Designing a small binder for an MBL fold metallo-hydrolase

How can a small protein grip a surface that mixes oily side chains, charged groups and the backbone of a β-strand? Oily groups gain from being buried, whereas polar groups pay for losing water unless they find new partners. This is the problem posed by a site on an MBL fold metallo-hydrolase from Actinomycetes. The structures and effects on binding described here are computed, so they are presumably sensible estimates, but none has been measured.

The target sequence is: MPAVGYRIEADGLTIAYTGDTAWTDELVELARNADIFICEATWCSNEEGTPPDMHLTGYEAGKAATLAGVKKLVLTHIPPYADGEEALGAAKSTFTGDVELAYLGMELGG

The starting binder, 75 residues long, is: QKLYPLPGDKKDKFNFILEIYFFAKKKLEEGIPPYSSSKEDGVAIVKDSDGNIYEVVWKRKGNFINITVTLIKKN

This is the structural model for those sequences.
């Protein structure tokens, strides 16, 4: 069974990172109490007509972050033709903590 | 045990952790973790650019991989 992501525990910090995944209950366990949750949001704000078993929406990324109690959510895997602000808005509708879009060279701590 | 140099700058603790993730992901994709009883479990010794030495243990836990990083020698 392919892994849905990685949970890294180092020096008192926890980072959770998804691979390409659809919703699964193990997303919450992957991300539980993470300081940073890096979660794909490939479907952005689309709720209909998307293949639900391949990727997550921003709504689902935010929901997982909320259920897991993460400190910060970082959205990744946004297609280059998509509007990342739609994914950000969707995630913010389900998660009230800090949310950012990933970018090349991003510094996550500090 | 094989010593793996980590690329990149360790100024930011989170960038260090991301490099550990990329290292572990690449090893899992190659299917050859050192000193492992399975393709998804393993241990490696890594050295950062400051000379600090860490033990990196990865282990499958249900549907995700748990990676634990322990400092074993500070330079």
């Amino acid at each position: 069974m392919p892994a849905v992501g990685y949970r890294i525990e180092a020096d008192g910090l926890t980072i959770a990172y998804t691979g390409d995944t659809a919703w699964t209950d193990e997303l919450v366990e992957l991300a539980r109490n993470a300081d940073i949750f890096i979660c794909e949001a490939t479907w952005c704000s689309n709720e209909e007509g998307t293949p639900p078993d391949m990727h997550l929406t921003g709504y689902e990324a935010g929901k997982a972050a909320t259920l897991a109690g993460v400190k910060k959510l970082v959205l990744t895997h946004i297609p280059p033709y998509a509007d990342g602000e739609e994914a950000l808005g969707a995630a913010k509708s389900t998660f009230t903590g800090d949310v950012e879009l990933a970018y090349l060279g991003m510094e996550l701590g500090g | 045990q094989k010593l793996y140099p980590l690329p990149g700058d360790k100024k930011d603790k989170f960038n260090f952790i991301l490099e550990i993730y990329f290292f572990a992901k690449k090893k899992l994709e190659e299917g050859i973790p050192p000193y492992s009883s399975s393709k998804e479990d393993g241990v490696a010794i890594v050295k950062d650019s400051d000379g600090n030495i860490y033990e990196v243990v990865w282990k499958r836990k249900g549907n995700f991989i748990n990676i634990t990083v322990t400092l074993i020698k500070k330079n």

In the starting model, the binder's first helix lies across a largely hydrophobic patch of the target, while its third strand pairs with the target's strand from G5 to E9. Every edit is to the binder, and each variant is made from the best design so far and compared with it.

What happens with Y21Q, in the binder's first helix? The variant ranks worse, and the edit is dropped. The tyrosine rests against the target's Y6, I8 and Y17, a good setting for an aromatic ring. With glutamine, the prediction gives no trustworthy placement, so the new contacts are uncertain. A flexible, polar amide is probably a poor substitute for the ring.

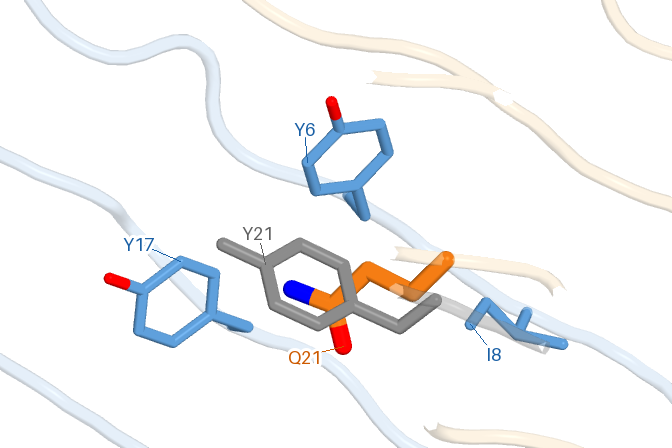
Y21Q is shown near the target's Y6, I8 and Y17, with the old side chain gray, the new one orange and target residues blue. The close-ups each come from a single predicted structure, whose polar contacts are dashed; only those that persist from model to model count as bonds in the text.

How does N63D fare, in the loop before the binder's third strand? Predicted affinity holds about steady, and N63 stays. Aspartate keeps the hydrogen bond from its backbone to the target's E26, but loses the backbone pairing with the target's V4 and brings a negative charge close to E26. These apparent drawbacks cost little, perhaps because a loop can adjust.

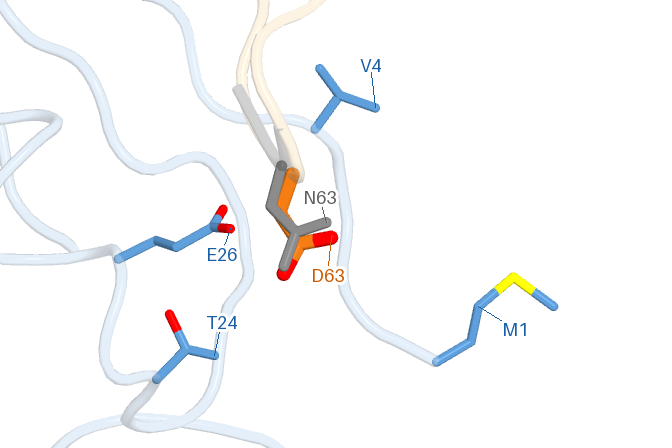
N63D is shown with the target's M1, V4, T24 and E26.

What does V69A do, in the binder's third strand? It ranks far better and becomes the best design so far. Alanine keeps the backbone hydrogen bond with the target's E9 and gives up valine's contact with the target's A10, which the binder's F16 now reaches. The target's D11 exchanges its salt bridge with the binder's K13 for one with K10, and gains a hydrogen bond from the binder's Y54. The smaller side chain may let the surrounding residues settle more comfortably against the target.

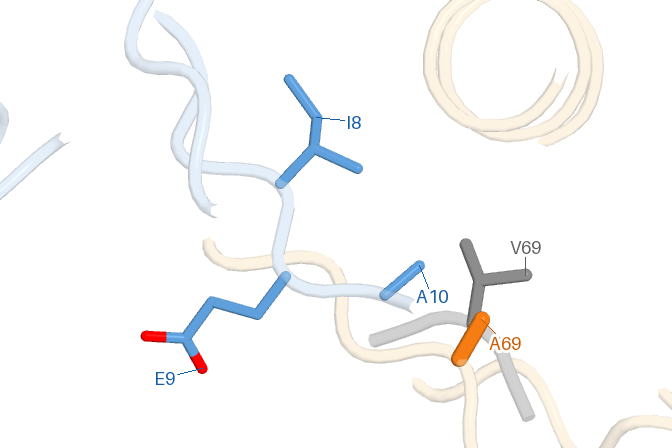
V69A is shown with the target's I8, E9 and A10.

What comes of I65L, earlier in the same strand? Predicted affinity falls, so isoleucine stays. Both residues form backbone hydrogen bonds with the target's G5 and R7 and lie against its Y6. Elsewhere, the binder's N63 loses its bond to the target's E26, while A69 gains contact with the target's A10. The contacts offer no clear explanation, though isoleucine, branched at its β-carbon, generally suits a strand better than leucine does.

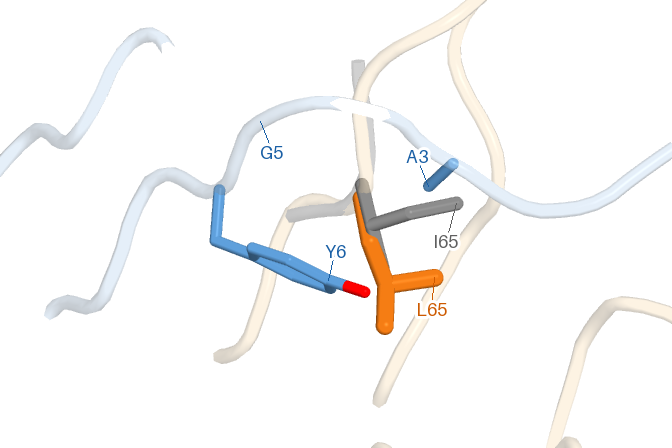
I65L is shown with the target's A3, G5 and Y6.

How about Y54Q, in the binder's second strand? The ranking hardly moves, and the edit is not kept. Tyrosine touches and hydrogen-bonds to the target's D11, whereas glutamine finds no lasting partner. The salt bridge from the binder's K10 to D11 disappears as well. These polar links seem to add little, perhaps because water can replace them.

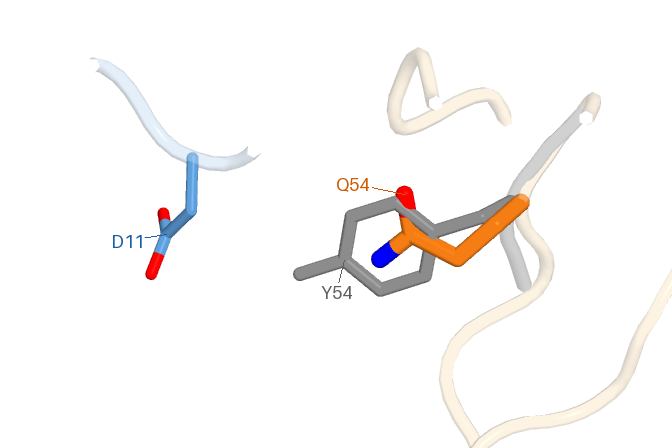
Y54Q is shown with the target's D11.

What follows from I17L, in the binder's first helix? Predicted affinity rises, and the edit joins V69A in the best design so far. Leucine keeps isoleucine's contacts with the target's I8, A10, L13 and I15 and extends to T14. The binder's nearby F14 also gains contact with the target's L13, D35 and G109. Leucine is well suited to helices, and its shape may seat this stretch more snugly on the oily patch.

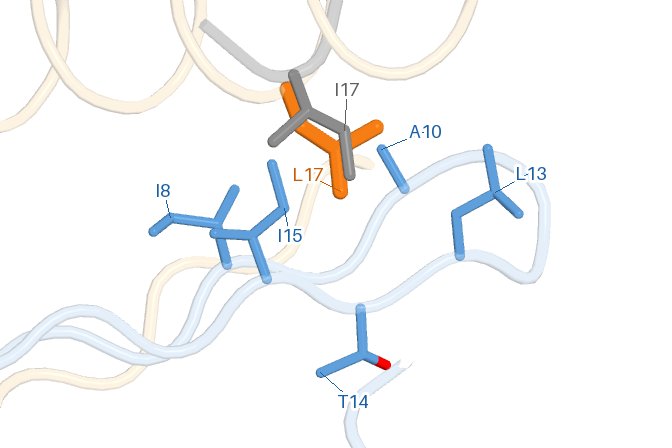
I17L is shown with the target's I8, A10, L13, T14 and I15.

What is the effect of K10E, in the loop before that helix? This variant ranks far worse and is discarded. Lysine forms a salt bridge with the target's D11, but glutamate makes no stable contact. The binder shifts, and its F14 loses the target's L13, D35 and G109. Since the same bridge vanished at little cost with Y54Q, the likelier culprit is repulsion between the new glutamate and D11.

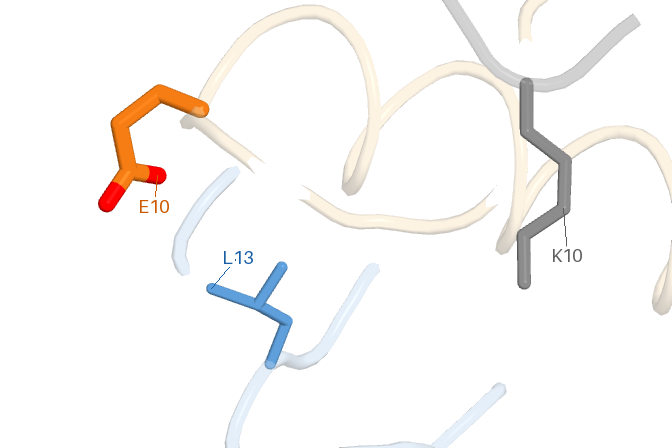
K10E is shown near the target's L13, with the old binder superimposed on the new pose.

Where does L17A, back in the helix, leave the design? Predicted affinity is essentially unchanged, and leucine stays. Of leucine's partners on the target, alanine retains only I15, and the binder's F14 loses L13, D35 and L108. Meanwhile, the binder's K13 and F16 reach the target's D11, with K13 hydrogen-bonding to its backbone. These gains may offset the losses, so filling this space does not appear essential.

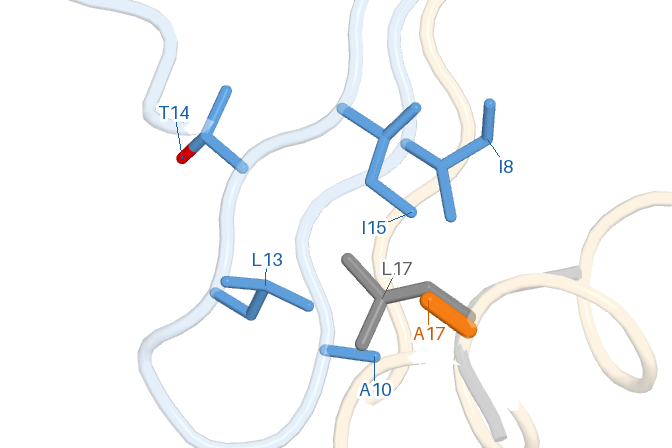
L17A is shown with the target's I8, A10, L13, T14 and I15.

And what of L17F, at the same position? It ranks worse, so leucine again remains. The ring touches the target's I8, A10, L13 and I15 but misses T14, and the binder's F14 loses the target's L13, D35 and I36. Alanine also disturbed F14 without a net penalty, so that alone is an incomplete explanation. The position may accommodate a small side chain more easily than a bulky, rigid one.

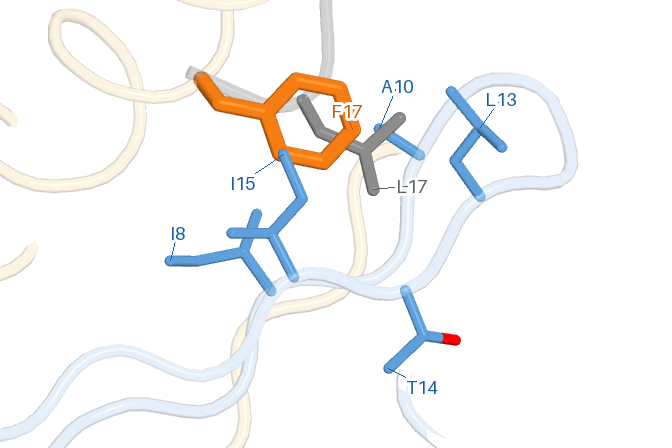
L17F is shown with the target's I8, A10, L13, T14 and I15.

How does the design respond to I67N, in its third strand? Predicted affinity falls sharply, and the edit is rejected. Isoleucine pairs through its backbone with the target's R7 and E9 and leans on I8. Asparagine pairs with G5 and R7 instead, bonds its side chain to G5's backbone and touches Y6, suggesting that the strand has slipped by two residues. In the shifted pose, the binder's K10 loses its salt bridge and F14 loses the target's L13 and I15. The hydrophobic side chain probably helps hold the strands in register.

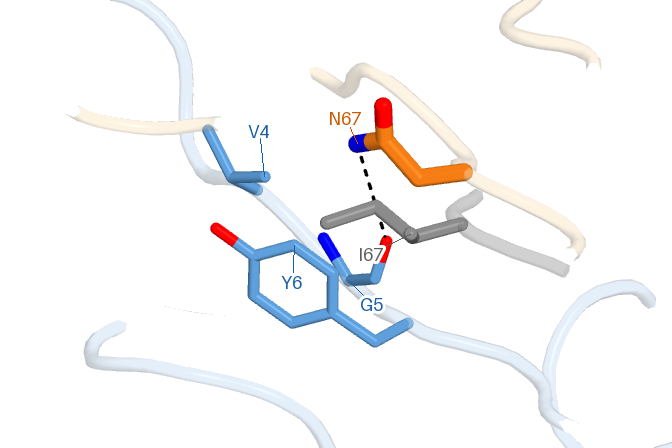
I67N is shown near the target's V4, G5 and Y6, with the old binder superimposed on the new pose.

What does E40D bring, in a binder loop? The variant ranks about the same and is set aside. Glutamate only grazes the target's M1, and the shorter aspartate has no consistent contact. The charge is preserved, and there is little interaction to lose.

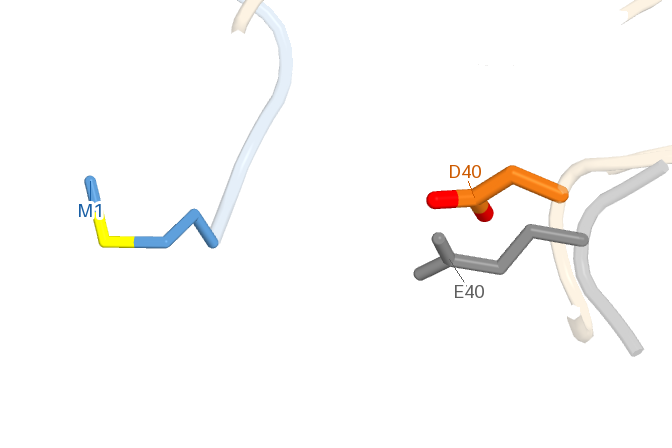
E40D is shown with the target's M1.

What happens with N66F, in the binder's third strand? The variant ranks better, and the edit is carried forward with V69A and I17L. Asparagine just brushes the target's R7, whereas phenylalanine lies against R7, E29 and L30. The ring plausibly covers the leucine and the nonpolar stems of the two charged residues. Nearby, the binder's K61 gains a salt bridge with the target's E29 and its F64 reaches the target's T21, although some contacts go, including the pairing of the binder's N63 with the target's V4.

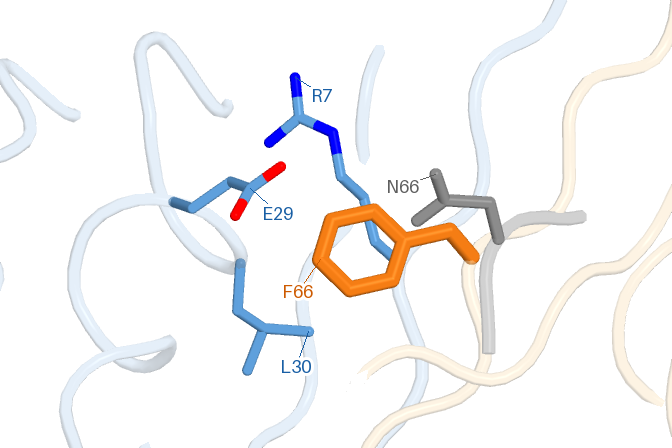
N66F is shown with the target's R7, E29 and L30.

How does I65L behave with F66 now beside it? Once more it ranks worse and is dropped. Leucine keeps the backbone bonds to the target's G5 and R7 and the contact with Y6, but the binder's K25 and I67 lose touch with Y6. The binder's R60 and N63 gain contacts near the start of the target chain. A penalty in both backgrounds, with different side effects, fits a preference for isoleucine's shape in this strand.

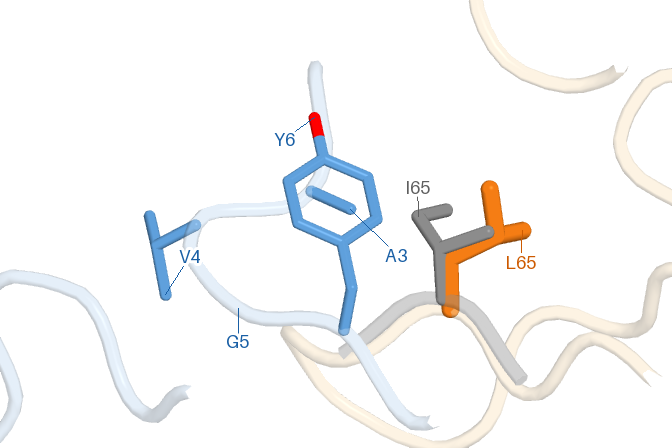
I65L is shown with the target's A3, V4, G5 and Y6.

And how does the loop edit K10E fare in this newer background? Predicted affinity again falls steeply, so lysine stays. The salt bridge with the target's D11 gives way to a glancing contact with its G109, and the binder's F14 loses the target's L13, D35 and I36. As before, an acid here seems to unsettle the neighboring hydrophobic contacts.

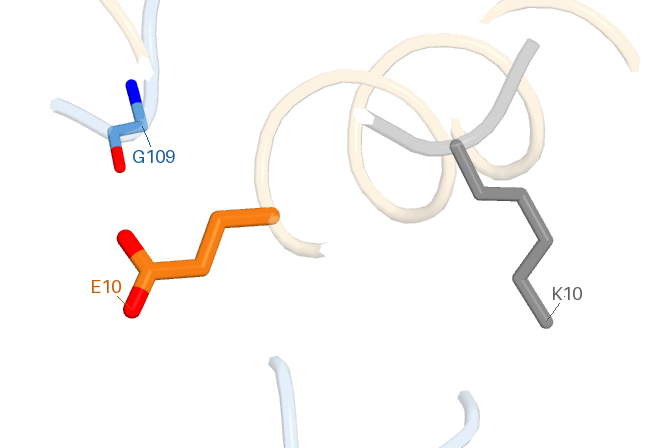
K10E is shown near the target's G109, with the old binder superimposed on the new pose.

What about L18F, in the binder's first helix? It makes no appreciable difference to the ranking and is not adopted. Leucine touches the target's L108, and phenylalanine adds I15. The binder's F16 and L28 also reach the target's D11 and Y6, respectively. There is apparently room for a ring, but more contact does not by itself raise predicted affinity.

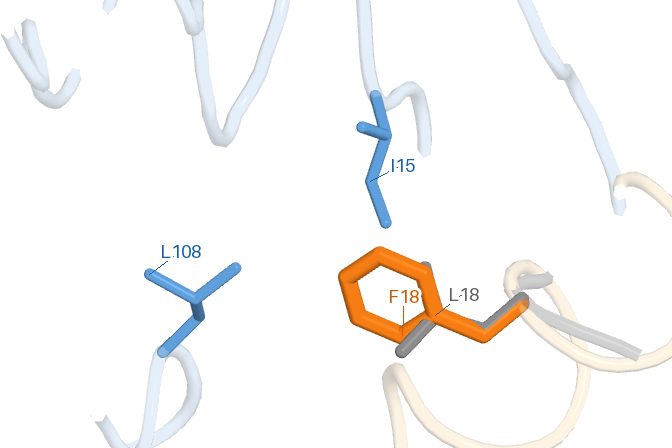
L18F is shown with the target's I15 and L108.

What results from N63E, in the loop before the third strand? The two designs rank about level, and asparagine stays. In this background, asparagine only skims the target's V4 and G5, while glutamate forms a hydrogen bond with the target's T21. Together with N63D, this suggests a position that tolerates an acid without benefiting from it.

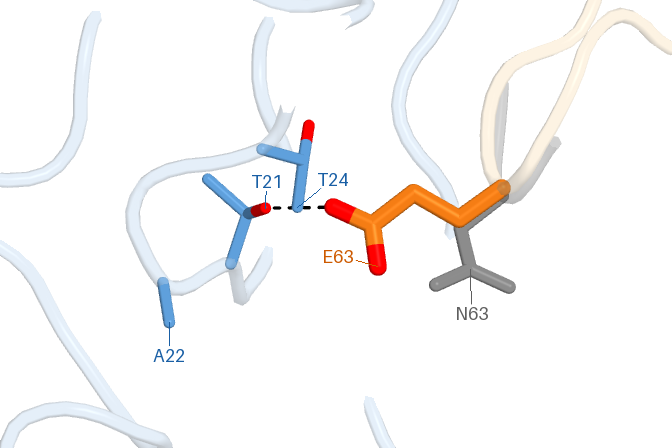
N63E is shown with the target's T21, A22 and T24.

What does I32F do, in the loop after the binder's helix? Predicted affinity stays much as it was, and the edit is left out. Neither side chain makes sustained contact with the target, so the ring presumably has nothing there to grip.

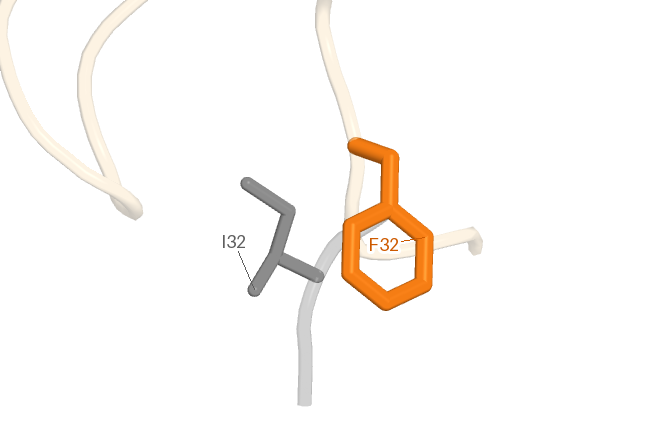
I32F is shown alone, with no target residue close enough to be drawn.

The best design overall carries I17L/N66F/V69A. It ranks far better than the start, and its interface is predicted with confidence.

Its sequence is: QKLYPLPGDKKDKFNFLLEIYFFAKKKLEEGIPPYSSSKEDGVAIVKDSDGNIYEVVWKRKGNFIFITATLIKKN

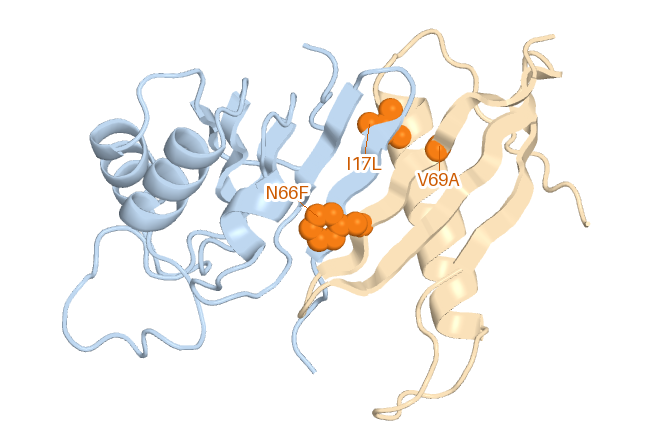
The whole final complex is shown with the target pale blue, the binder pale orange and the side chains that differ from the start as orange spheres.

What, then, does this target want from a binder? The predictions favor a strand paired with the target's G5, R7 and E9, with isoleucine at binder positions 65 and 67, an aromatic ring at 66 over the target's R7, E29 and L30, and a small alanine at 69. Alongside it, they favor a hydrophobic helix face, with leucine at 17 (alanine does about as well), leucine or phenylalanine at 18, and tyrosine at 21 against the target's Y6 and I8. The binder's F14 and F64 also make broad contacts, though neither is tested by an edit. Near the target's D11, lysine at binder position 10 is strongly preferred to glutamate.

The predictions argue most firmly against an acid at 10 or asparagine at 67, and also against phenylalanine at 17, glutamine at 21 and leucine at 65. The edits tried at binder positions 32, 40, 54 and 63 matter little. Overall, the models favor side chains that fit the paired strand and the oily patch without crowding either.